# Designing a minibinder against an SCP domain-containing protein

The binder, a 65-residue miniprotein, covers a surface of an SCP domain-containing protein made up of the target's N-terminal segment, a helix with its preceding loop, and neighbouring strands. All structures and binding effects described here are model predictions, and none is an experimental finding.

Target sequence: MEYMVWDERLAKTAESWASQCIWEHGPSHTIRYMGQNLSINSGRYRSIIDLLRSWHEEKNLFVYPNKCSGSVCTHYTQMVWATSNKIGCAINRCSNMNVYGSRWKQAIFLVCNYSIKGNWVGEAPYRTGRPCSTCPSIYGGSCSRNLCSVSGSSYVLAEQETRGEGTSEMGKDDTFEKNWS

Starting binder: MRVVVAFSKSFLERMKEFAEEDGNEEDLRVADELLQFFRLNPHRKEFYVEIRIGGEVFYFRLSRD

Modelled complex:
């Protein structure tokens, strides 16, 4: 697994979409080429730290190479998708959003965009194996101390499966599961 | 358990703003701690920071935008 790097273009696109306050993946022409994780919480700020923890905890339901033993694993798989090396996010306070037919008077809307798009149906998010055996050449392709690296940076490799027991509150689910976008 | 995260300075500032408005003490503390790296190192554009939050280790890649 590679370190993602923050990308200002992805973040600006996320900001633009978050400002529309529409509970959907979007805009359509953008998400054709980007991965997108969404979260929305009614009323007050939902801890971003806890949200990221809960997205990552979907790992406990993920069955390598491409199965999910629960309702959703695609926030986790996008977060760890090996070829997705850029991320940009935005949060916005929205009023009067339509969420699944209900009108939420106040909401906090988080949009995270990923490039290159992950979550392709039938594909694995990463390859298991010895550290550095799968370092992509497009990213420099070198290995140091069991980490893939790019131009003087180090990556944290995808960790081994863990039996983590976390209780964390999840926002509304991300509907981006089929890479139609 | 490890969580790998990328944040920009601007995103952290926005996160802090919301956490402060709504009284989220953990995110406010985390945002303040991470933003301090930018304040103490005005010419550095990138930081790699490890913080234990609750029972988990978070690895942050921070970028000045």

Each mutant is made from, and compared with, the template, meaning the best design so far.

## The N-terminal loop, first helix and third strand

Binder Val3 rests against target His56, while Phe11, in the first helix, sits among target Trp6, Cys89, Ala90, Ile91 and Leu110. What does p.Val3Ser/p.Phe11Leu do?

Computed binding goes down sharply. Ser3 hydrogen-bonds to His56, Leu11 no longer reaches Leu110, and the binder shifts. Leucine may underfill this hydrophobic patch, though the two substitutions cannot be judged separately.

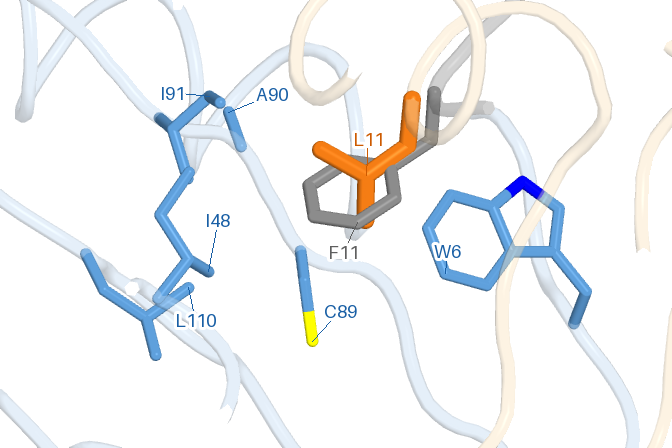
The p.Phe11Leu site, with the old side chain gray, the new one orange, and target Trp6, Ile48, Cys89, Ala90, Ile91 and Leu110 blue. Throughout, dashed lines are the polar contacts of just the one model drawn; the description keeps to bonds found in a majority of the models.

With Val3 against target His56, and Ser63 of the third strand just grazing target Trp6, how does p.Val3Phe/p.Ser63Phe fare?

It comes out ahead in the prediction and becomes the template. Phe3 contacts target Leu52, Arg53, His56 and Met79, and Phe63 lies against target Val5 and Trp6. Binder Arg61 also gains a hydrogen bond to the backbone of target Met4. The rings probably bury more nonpolar surface, but neither can be credited alone.

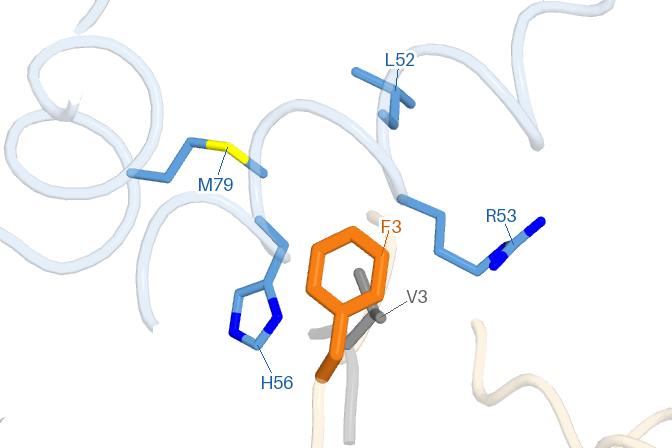
The p.Val3Phe site with target Leu52, Arg53, His56 and Met79.

Binder Val57, in the third strand, makes no lasting contact with the target. What follows from p.Val57Arg?

The substitution is predicted to be harmless, and the template stays. Arg57 finds no steady partner either, which probably explains the indifference.

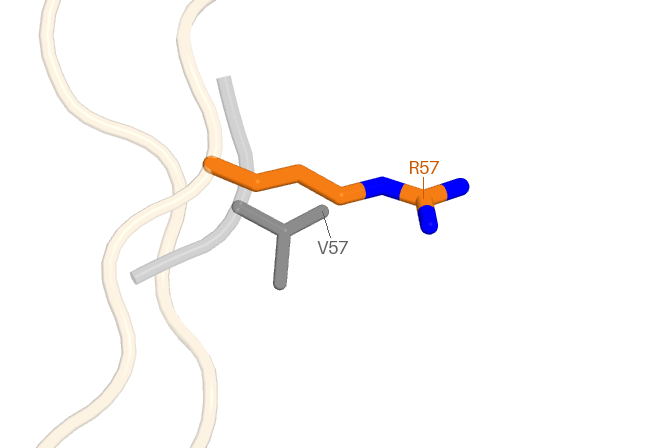
The p.Val57Arg site, with no target residue near enough to draw.

Arg2, in the binder's N-terminal loop, leans on target Tyr3. How does p.Arg2Gln compare?

This mutant falls behind in the prediction. The binder moves, and Gln2 touches target Leu147 instead. Arginine's long side chain against the aromatic ring may help position the loop.

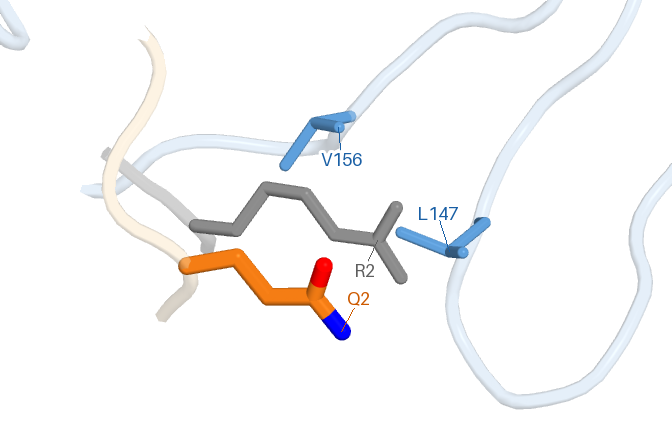
An overlay of p.Arg2Gln with target Leu147 and Val156.

Binder Phe11 now contacts target Trp6, Ile48, Cys89, Ala90, Ile91 and Leu110. What happens with p.Phe11Lys?

It is predicted to be very harmful. The binder cannot be placed reliably, so no new contacts can be described. Burying a charge among these nonpolar residues is likely to be costly.

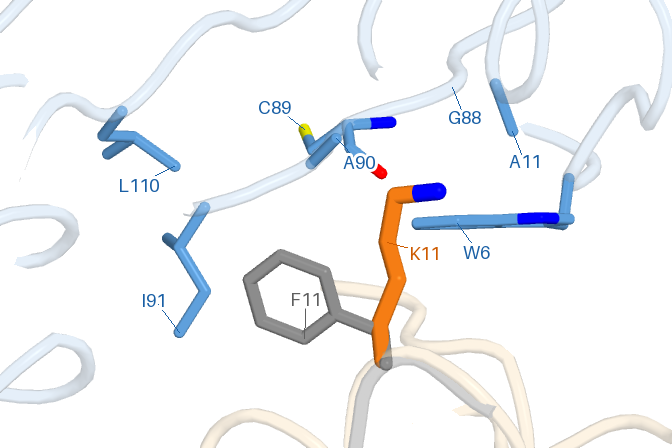
The p.Phe11Lys mutant laid onto the template's pose, with target residues including Trp6, Cys89, Ile91 and Leu110.

## Charged side chains along the interface

Glu56, in the binder's third strand, forms a salt bridge with target Arg53. What is the effect of p.Glu56Val?

Computed binding drops steeply. Val56 still touches Arg53 but cannot pair with its charge, and the binder shifts. The salt bridge probably helps hold this strand in place.

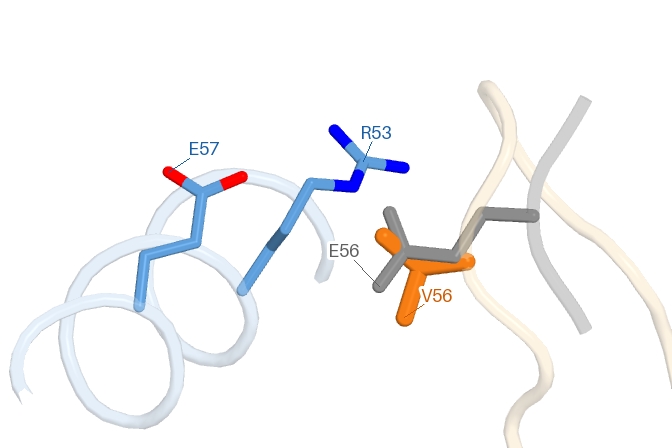
An overlay of p.Glu56Val with target Arg53 and Glu57.

Further along that strand, Arg61 hydrogen-bonds to the backbone of target Met4. Where does p.Arg61Ala leave the design?

It ends up behind the template in the prediction. Ala61 hardly reaches Met4, and binder Phe3 loses contact with target Leu52. A methyl side chain cannot donate a hydrogen bond, which may account for the setback.

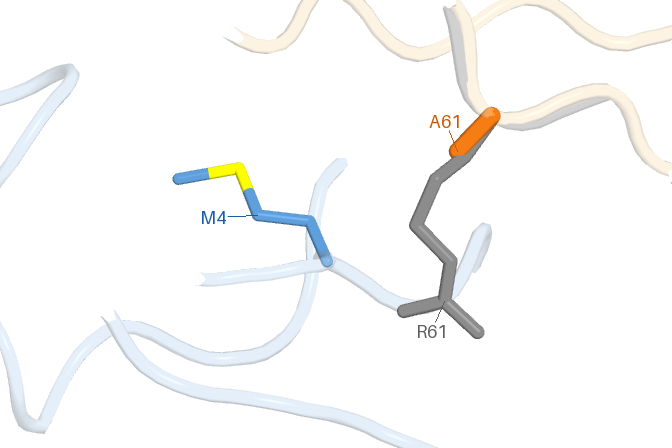
An overlay of p.Arg61Ala with target Met4.

In the binder's first helix, Arg14 lies against target Ile91 and Glu21 forms a salt bridge with target Arg93. What comes of p.Arg14Gln/p.Glu21Asp?

The pair is predicted to be harmful. Gln14 only brushes target Ala90 and Ile91, and Asp21 keeps its charge but loses the bridge. Both side chains may be too short, although their separate effects are unknown.

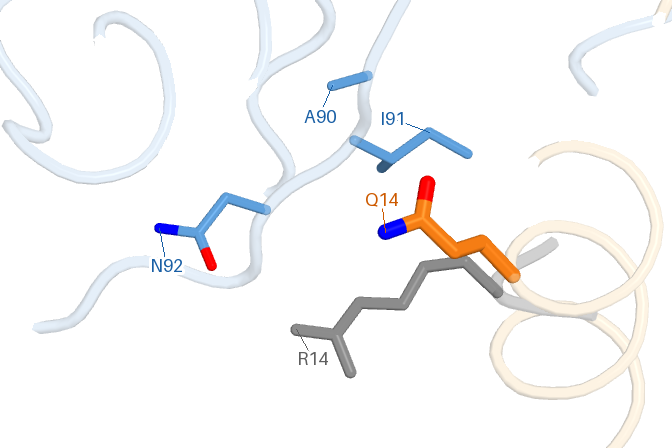
The p.Arg14Gln site with target Ala90, Ile91 and Asn92.

Starting again from Arg14 on target Ile91 and Arg61 bonded to the backbone of target Met4, what does p.Arg14Leu/p.Arg61Tyr bring?

Computed binding goes down. Leu14 keeps the Ile91 contact, while Tyr61 trades the hydrogen bond for packing against target Val5 and Trp6. The binder shifts, and its Phe63 leaves Val5. Losing that bond would fit the alanine result, but Leu14 may contribute too.

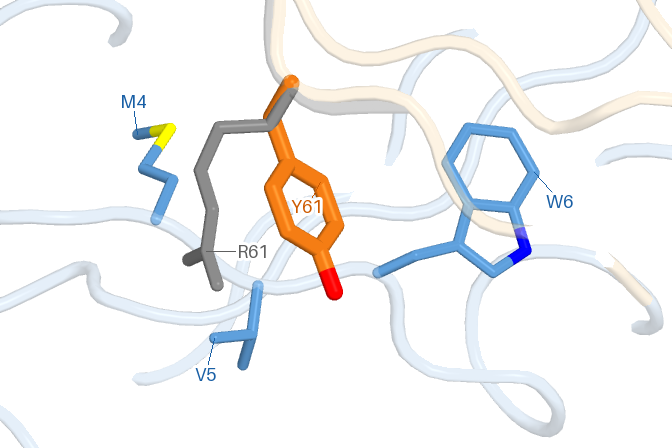
An overlay of p.Arg61Tyr with target Met4, Val5 and Trp6.

## The binder's strands

Ser8, in the first strand, sits against target Trp6. How does the design respond to p.Ser8Val?

It comes out far behind in the prediction. Val8 still touches Trp6, but the binder shifts, parting its Phe3 from target Leu52 and its Phe11 from target Ile48. There may be too little room for a branched side chain.

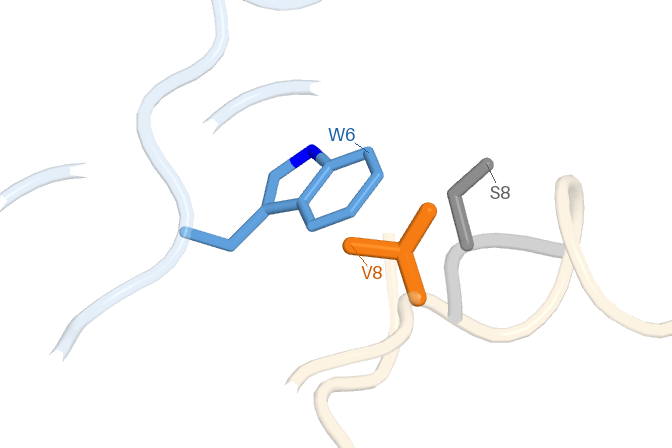
The p.Ser8Val site with target Trp6.

Phe60, in the third strand, rests on target Ile49. What does p.Phe60Gln change?

Computed binding falls a long way. Gln60 has no stable target contact, the binder moves, and the bridge from its Glu56 to target Arg53 breaks. A polar amide seems a poor replacement for a ring beside isoleucine.

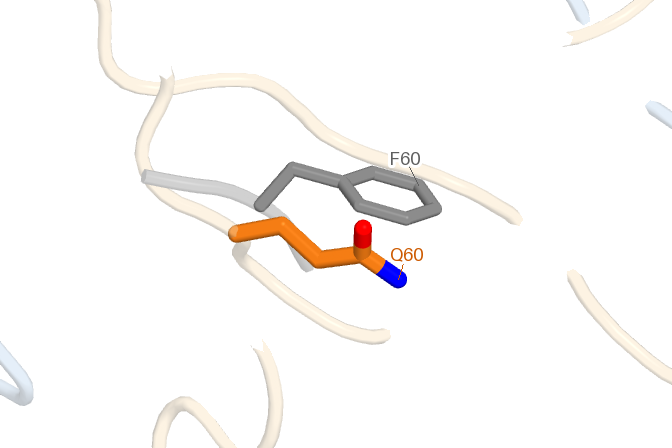
An overlay of p.Phe60Gln, with no target residue near enough to draw.

Binder Glu56 pairs with target Arg53 in the template. How does p.Glu56Ile turn out?

This substitution is predicted to be very harmful. Ile56 lies against Arg53 without a salt bridge, just as valine does. Together, these mutants suggest that nonpolar contact cannot replace the charge pair.

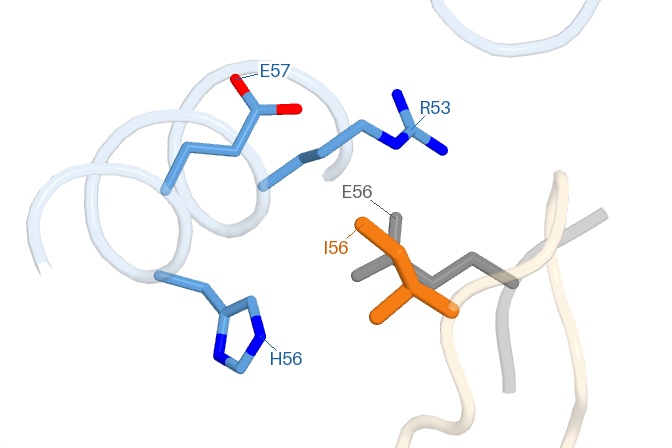
An overlay of p.Glu56Ile with target Arg53, His56 and Glu57.

Phe58, on the same strand, contacts target Ile49 and Arg53. What results from p.Phe58Leu?

It is predicted to be helpful, and this mutant becomes the template. Leu58 only skims those residues, while binder Met1 gains backbone hydrogen bonds to target His56 and Lys59 and contact with target Val80. The local contacts do not explain the gain; perhaps the smaller side chain lets the N-terminal loop settle.

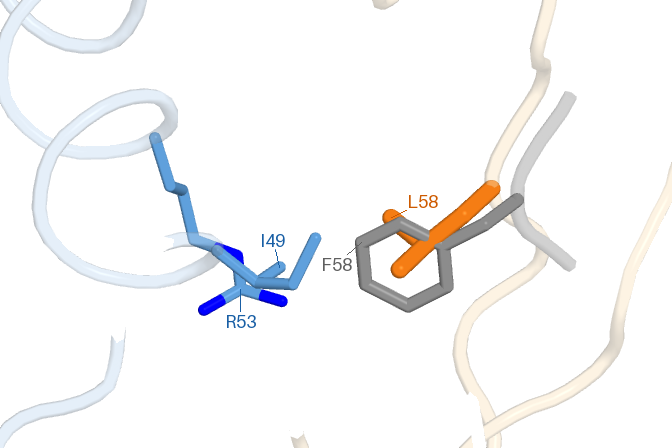
The p.Phe58Leu site with target Ile49 and Arg53.

## The binder's helices

Ser10, in the first helix, has no regular partner on the target. What does p.Ser10Lys do?

Computed binding stays about level, so the template is kept. Lys10 lies near the like charge of target Lys12. Binder Arg2 gains a backbone hydrogen bond to target His56, while binder Arg61 loses its bond to the backbone of target Glu2. These changes may be minor or may cancel.

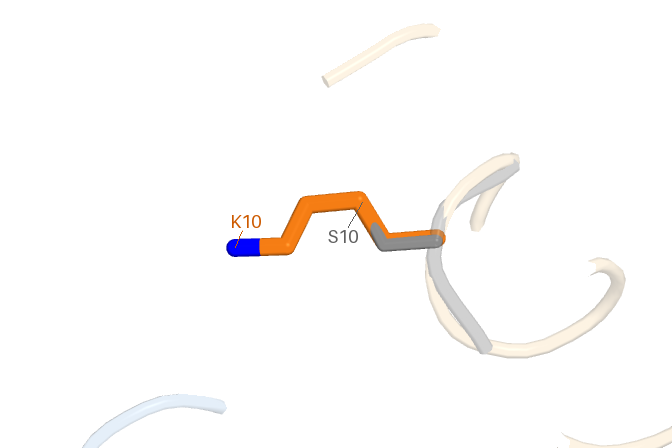
The p.Ser10Lys site, with no target residue near enough to draw.

Glu26, in the second helix, hydrogen-bonds to target Ser47 and pairs with target Arg53, but lies near negatively charged target Asp50. Binder Val57 has no steady contact. How does p.Glu26Asp/p.Val57Arg fare?

The pair is predicted to be harmless, and the template is unchanged. Neither new residue holds a target contact. Relief from repulsion by Asp50 may offset the lost bonds.

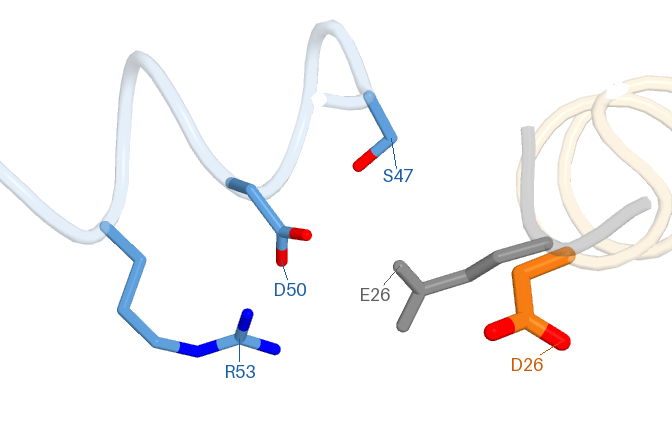
The p.Glu26Asp site with target Ser47, Asp50 and Arg53.

## The whole interface

The best design carries p.Val3Phe/p.Phe58Leu/p.Ser63Phe. It comes out far ahead of the starting binder in the prediction, with a confidently modelled interface.

Final binder: MRFVVAFSKSFLERMKEFAEEDGNEEDLRVADELLQFFRLNPHRKEFYVEIRIGGEVLYFRLFRD

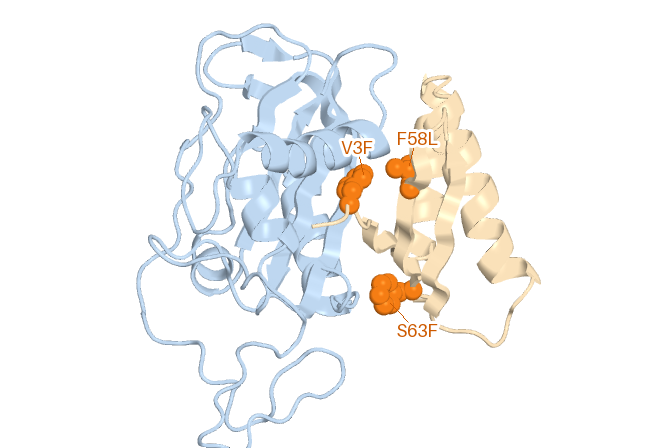
The final complex, with the target pale blue, the binder pale orange and side chains that differ from the start as orange spheres.

The predictions favor large hydrophobic side chains on the target's nonpolar patches: binder Phe11 among target Trp6, Ile91 and Leu110, and binder Phe60 on target Ile49. They also favor binder Phe3 and Phe63, tried only together, against the target's helix and N-terminal segment. Bulk has limits, since leucine is preferred to phenylalanine at binder position 58, and serine to valine at position 8.

Among polar contacts, they favor binder Glu56 paired with target Arg53 and binder Arg61 reaching the target backbone. They also support keeping binder Arg2 and, less certainly, Arg14 and Glu21, whereas positions 10, 26 and 57 tolerate the substitutions tried. Above all, the predictions favor avoiding a buried charge at binder position 11, a polar replacement at 60, a branched side chain at 8 and a nonpolar one at 56.